Substitutions in a minibinder against UPF0102 protein CIW82_12885

The target is UPF0102 protein CIW82_12885 from Acetobacter.

Target sequence: MLAKDDAVRTVTYKKPPQQGQASSVRKVRGYVAYNDGLSAEETVKTFCIQQGWIILGQRAKTPRGEIDIVMRKGAMICFVEVKKRKAQRDAAECLLPAQQRRLFRAAECLLSYHPEWHYEELRFDLITVDEKNEVVWIKDIIRQM

Starting binder, the first parent sequence: NKEREIIQTEIIILNEILIAANQMKDKVIKKGSSPESEKEIKTLRTIISIIISILEILAKLLQ

Backbone model:
């Protein structure tokens, strides 16, 4: 058996997050109507499915960290960090640089396990949920890759 | 309409199966390489691809 891990790393290296595009709208608000005591991660999963995403993994563990949700729509794979808000103003709307690097490296590891997850674009999003199941979706939080 | 609710339920159930299949594949990969594990991984990749295709069809039915 020959290990060709370089091909996986090359794929990750060749497909940086979308860049050079100025987006005036990266923050989306929504509401998940169904709520029977679901966790924040389950609420986000339900919302993303309703938006047409296929959930590839949940709480996916790698040697470089855990990814809350990984999902696919069309040719895009999106890695999602989920955060719980106690009130609208309490939510963090970004990730610290160290957290961004951890998430990116975890994504690299996860993609190496799943070469059948075809994609043309990768994106990293932050989705927050409050006690009333109001969802705030902040797209493309890691742009410097 | 009940038809949309049925499709949405099928999507949720099938997506849980997809998550589980990917988790199972991760576990087999982490155990290391053997002829048995390579066959199991190939089978899981095929099943995963079929499930994704079905989910894409179901999602389009809701459009």

All structures and binding effects here are computational predictions, not experimental measurements.

1. Problem: Is the K25L/I48M mutant predicted to bind more strongly? Solution: No, far more weakly, so the parent sequence stays. In binder helix 1, Lys25 hydrogen-bonds to the target's Tyr113 backbone and His114 and forms a salt bridge with Glu116; leucine only grazes His114. In helix 2, Met48 gains packing against His114, while binder Asn22 loses it, along with its hold on target Trp117. Either substitution could be responsible.

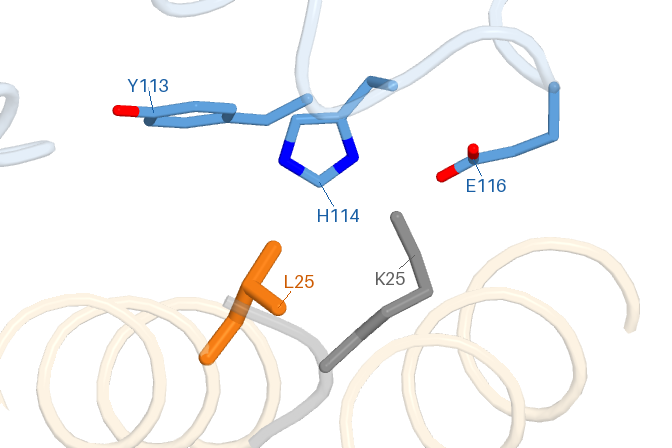
K25L beside target Tyr113, His114 and Glu116, with the old side chain gray, the new one orange and target residues blue. Each close-up shows one of several predicted models, with close polar atoms joined by dashes; some don't hold up in repeat predictions, and the text doesn't count them.

2. Problem: Does I19L/I29V give the target a stronger predicted partner? Solution: No, a much weaker one, and it is discarded. In helix 1, Leu19 trades target Ile55 for Gly57, and the shorter Val29 loses target Tyr113. Binder Asn22 also loses target Trp117. Shedding these hydrophobic contacts probably hurts.

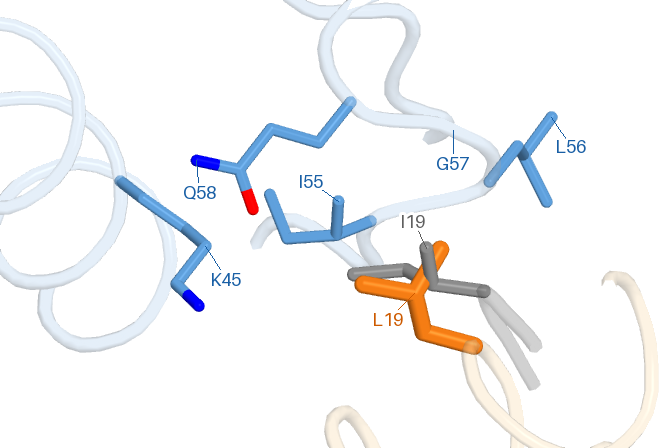
I19L near target Ile55, Leu56 and Gly57.

3. Problem: Does S33V/E56F hurt predicted binding? Solution: Yes, severely, and it is dropped. No reliable complex emerges. Binder Ser33, in the loop, has no lasting target contact, but Glu56 in helix 2 pairs with target Arg72. Phenylalanine cannot form that salt bridge, a plausible cause.

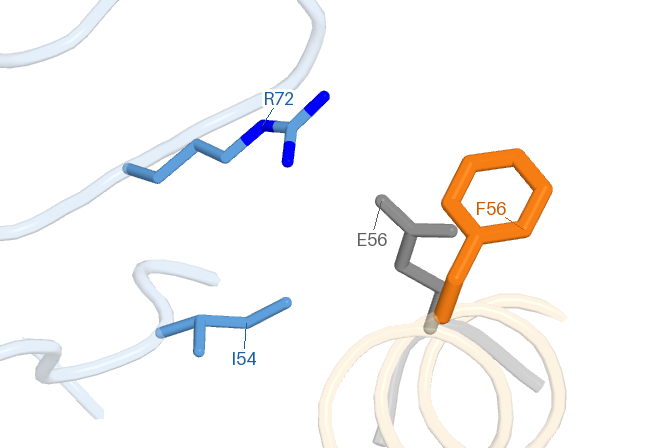
E56F near target Ile54 and Arg72.

4. Problem: Is I11L/L18M a stronger binder in the model? Solution: No, it is weaker and is not kept. In helix 1, Leu11 improves contact with target Ile49, but Met18 only brushes target Ile55 and Leu56, whereas Leu18 rests against Leu56. That loss may outweigh the gain.

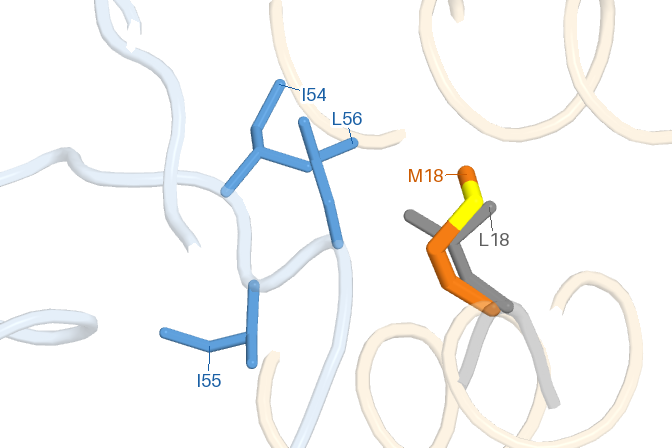
L18M near target Ile54, Ile55 and Leu56.

5. Problem: Is N22T/S49P expected to make a stronger partner? Solution: Yes, stronger, and it becomes the parent sequence. In helix 1, Thr22 gives up asparagine's hydrogen bonds to target His114 and Trp117 but keeps the one to the Leu56 backbone. It packs against all three and Gly57, perhaps helped by its methyl group. In helix 2, Pro49 reaches target Glu116, where serine has no stable contact. Neither substitution can take sole credit.

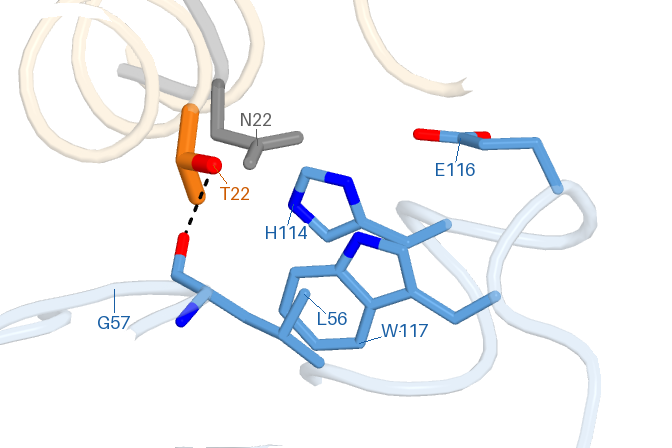
N22T among target Leu56, Gly57, His114 and Trp117.

6. Problem: Does I12M/K25V harm predicted binding? Solution: No, it helps, and this mutant is the new parent sequence. In helix 1, Met12 lies against target Ile49, whereas isoleucine only skims target Tyr31. Val25 keeps lysine's packing on target His114 without its hydrogen bonds or salt bridge. Those polar contacts therefore seem dispensable here, and their loss alone may not explain mutant 1.

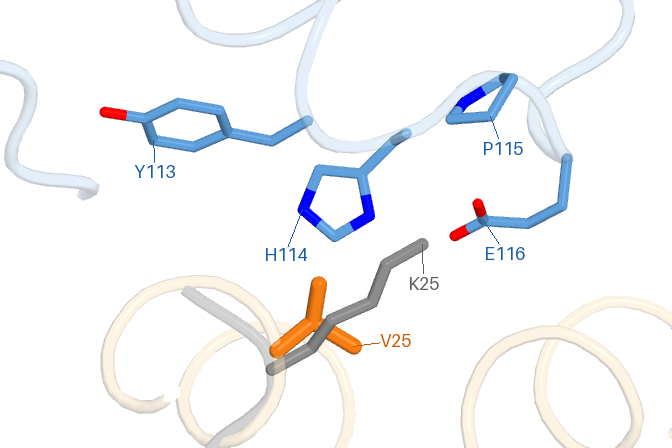
K25V beside target Tyr113, His114 and Glu116.

7. Problem: Is L18V/L55H predicted to be a stronger binder? Solution: No, it is far weaker, with no dependable binding position, and is rejected. Binder Leu18 in helix 1 and Leu55 in helix 2 cover target Leu56 and Ile54, respectively. Shorter valine and more polar histidine may suit this hydrophobic strand poorly.

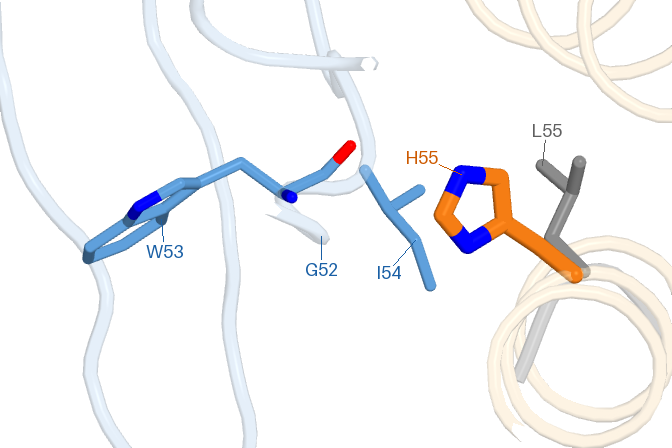
L55H near target Trp53 and Ile54, with the mutant overlaid on the parent's pose.

8. Problem: Does M12I/P49E offer a stronger computed partner? Solution: No, a roughly equivalent one, so the parent sequence stays. Binder Ile12 loses target Ile49, but binder Asn15 picks it up, possibly compensating. Glu49, like proline, touches target Glu116 despite the like charges. Neither Met12 nor Pro49 appears essential.

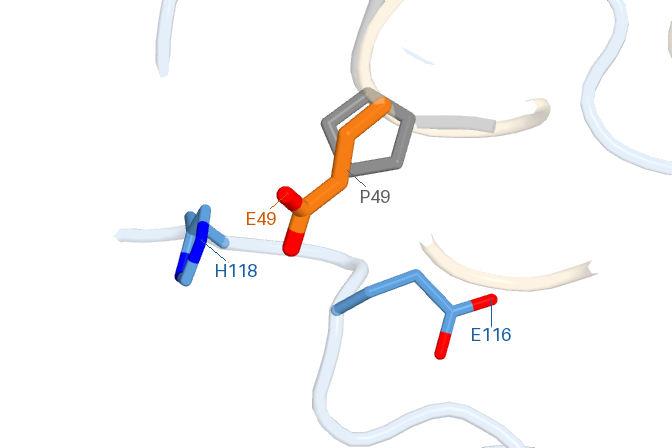
P49E near target Glu116 and His118.

9. Problem: Does predicted binding suffer with M12R/R45N? Solution: Yes, badly, and the mutant is discarded. Binder Arg12 loses target Ile49. In helix 2, Arg45 hydrogen-bonds to the target's Tyr113 backbone, packs against Pro115 and Glu116, and forms a salt bridge with Glu116. Short, neutral asparagine hardly reaches Glu116, probably the larger loss given mutant 8.

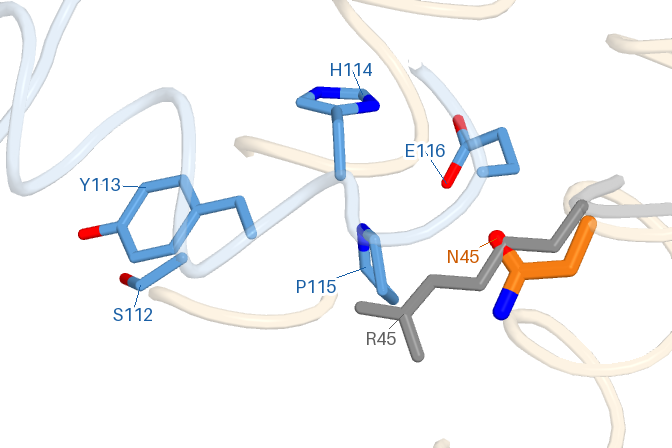
R45N beside target Tyr113, Pro115 and Glu116.

10. Problem: Is N15S/I48L expected to bind more tightly? Solution: No, far less tightly, and it is dropped. The model finds no convincing arrangement. In helix 1, Asn15 packs against target Ile55 and hydrogen-bonds to its backbone, which serine may be too short to do. Leucine could also disturb binder Ile48's fit against target Glu116.

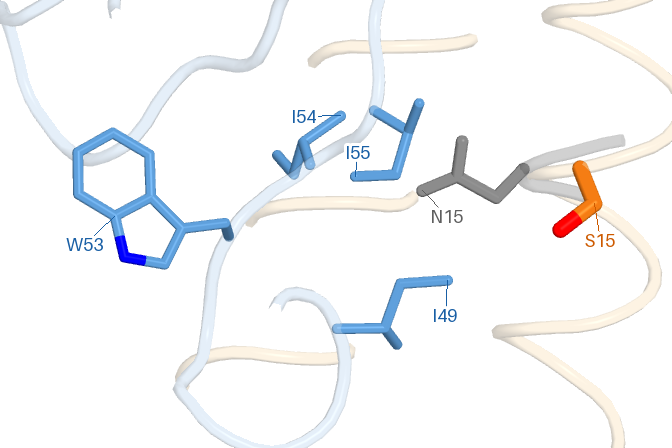
N15S near target Ile49 and Ile55, with the mutant overlaid on the parent's pose.

11. Problem: Does L18E/R45K make a stronger predicted partner? Solution: No, a much weaker one that lacks a reliable pose and is not kept. Binder Glu18 would put a charge against the hydrophobic target Leu56. Lys45 stays positive but lacks arginine's broad hydrogen-bonding group for the target's Tyr113–Glu116 stretch. Either could be costly.

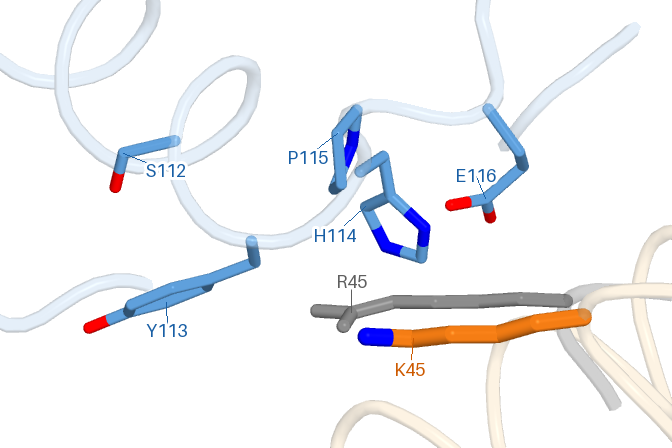
R45K near target Tyr113, Pro115 and Glu116.

12. Problem: Does D26E/E56Y hurt modelled binding? Solution: Yes, greatly, and it is rejected. In helix 1, Asp26 packs against target Tyr113 and hydrogen-bonds to His114, while binder Glu56 engages target Ile54 and Arg72. The binder shifts, and neither replacement holds a contact. Length may matter at 26, and charge at 56.

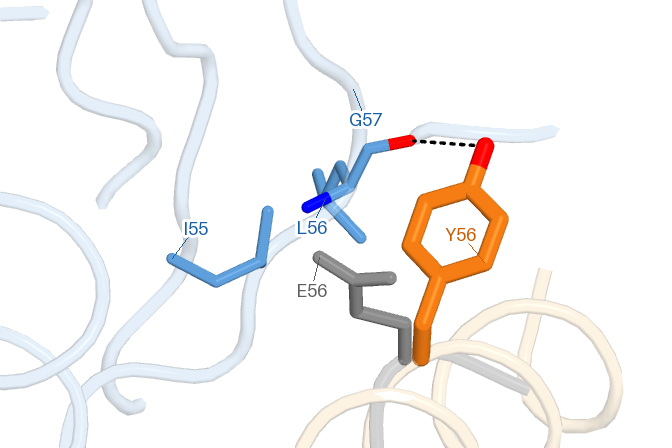
E56Y near target Ile55, Leu56 and Gly57, with the parent binder overlaid on the new pose.

13. Problem: Is R45K/E56I a stronger binder by prediction? Solution: No, it is far weaker and is discarded. No trustworthy complex forms. Isoleucine cannot pair with target Arg72, and lysine may not reproduce arginine's contacts around target Glu116. Both of helix 2's salt-bridge positions change, so the blame cannot be divided.

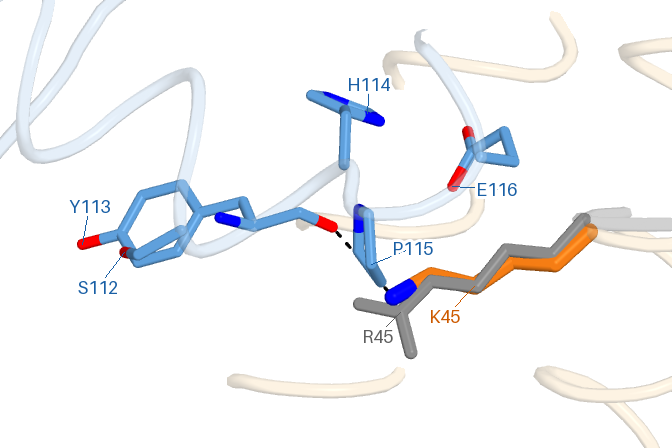
R45K beside target Tyr113, Pro115 and Glu116.

14. Problem: Does P49A/L55H give a stronger modelled partner? Solution: No, a far weaker one, and the parent sequence stays. Binder Ala49 loses target Glu116, while His55 still meets target Ile54. Binder Thr22 and Asp26 lose packing on target Leu56 and Tyr113, respectively. Histidine's polarity may matter, but the contacts do not fully explain so large a drop.

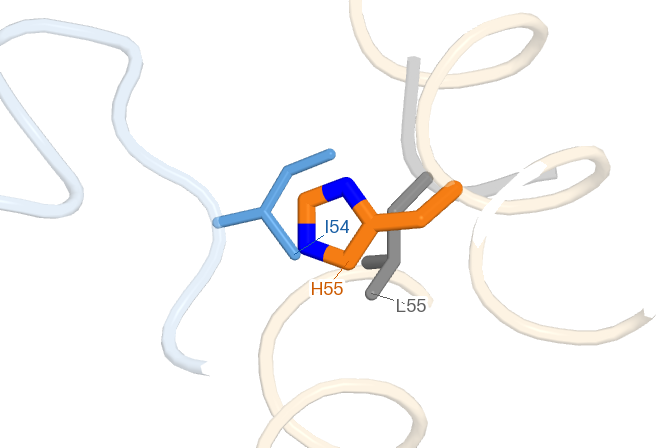
L55H beside target Ile54.

15. Problem: Is T22A/L55Y expected to hurt binding? Solution: Yes, severely, leaving no credible pose, and it is dropped. Alanine lacks binder Thr22's hydroxyl and probably underfills the space among target Leu56, His114 and Trp117. Tyrosine may be too bulky to replace binder Leu55 against target Ile54.

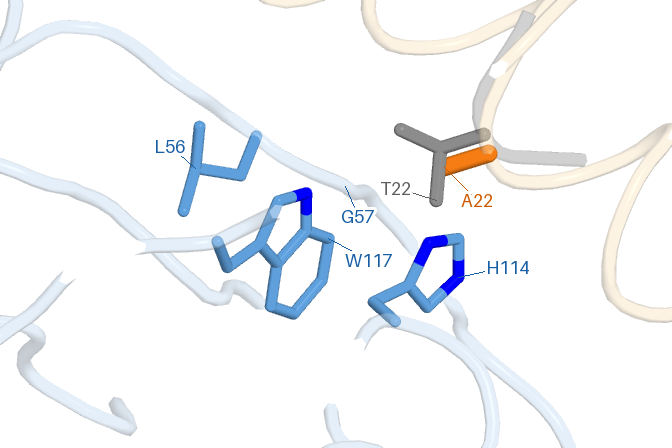
T22A among target Leu56, His114 and Trp117, with the mutant overlaid on the parent's pose.

16. Problem: Is L18Q/I29L computed to bind more strongly? Solution: No, much more weakly, so it is not kept. Binder Gln18 still packs against target Leu56 and adds hydrogen bonds to the Ile55 and Leu56 backbone; Leu29 retains target Tyr113. However, binder Thr22 loses packing on target Leu56, and binder Arg45 and Ile48 lose it on target Glu116. The new bonds apparently do not compensate.

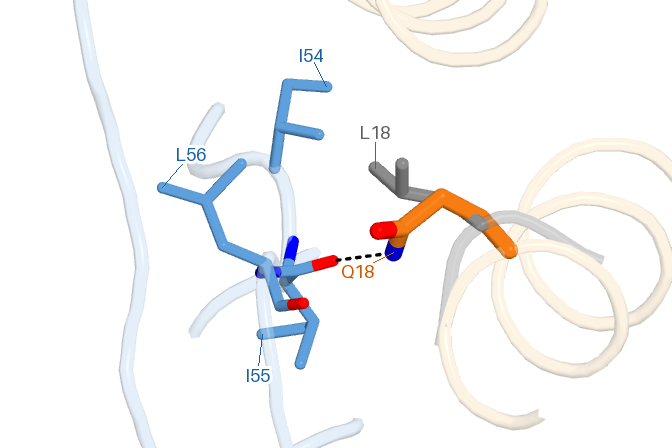
L18Q beside target Ile54, Ile55 and Leu56.

17. Problem: Does T22S/R45E give the target a stronger predicted partner? Solution: No, a far weaker one with no well-defined pose, and it is rejected. Binder Ser22 keeps a hydroxyl but lacks threonine's methyl for packing near target Leu56 and Trp117. Glu45 would face target Glu116 with a like charge, likely replacing attraction with repulsion.

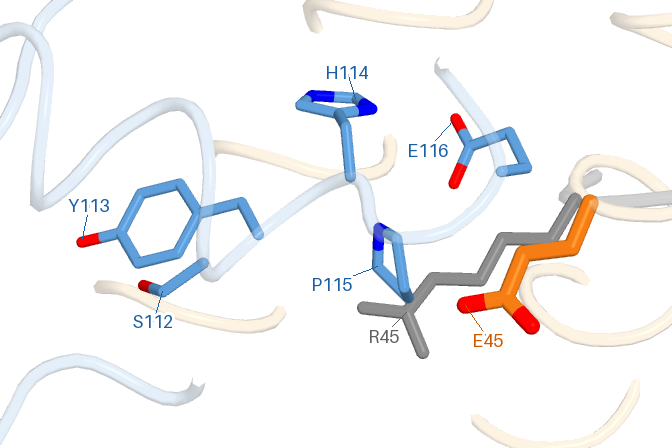
R45E near target Tyr113, Pro115 and Glu116, with the mutant overlaid on the parent's pose.

The best design is mutant 6, carrying I12M, N22T, K25V and S49P. It is predicted to bind far better than the start, with a confidently modelled interface.

Final binder sequence: NKEREIIQTEIMILNEILIAATQMVDKVIKKGSSPESEKEIKTLRTIIPIIISILEILAKLLQ

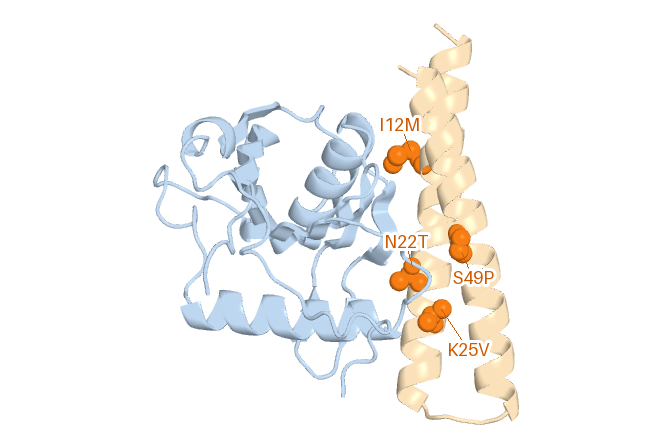
The final complex, with the target pale blue, the binder pale orange and side chains that differ from the start as orange spheres.

The predictions favor a binder that covers both the target's Ile54–Leu56 strand and its Tyr113–Trp117 stretch, though paired substitutions leave each position's role an inference. Along the strand, they favor hydrophobic binder residues Leu18, Ile19, Ile52 and Leu55, with Asn15 bonding to the backbone. Binder Thr22 bridges the two regions, combining a hydrogen bond with compact packing. Around target Tyr113 and His114, the favored binder residues are small hydrophobic Val25, short acidic Asp26 and Ile29. Binder Arg45 and Glu56 supply opposite charges for target Glu116 and Arg72, respectively, while binder positions 12 and 49 allow some variation.

The predictions argue against replacing binder Arg45, even with lysine, removing the charge at 56, shrinking Asn15 or Thr22, or exchanging Leu18 or Leu55 for polar or differently shaped side chains.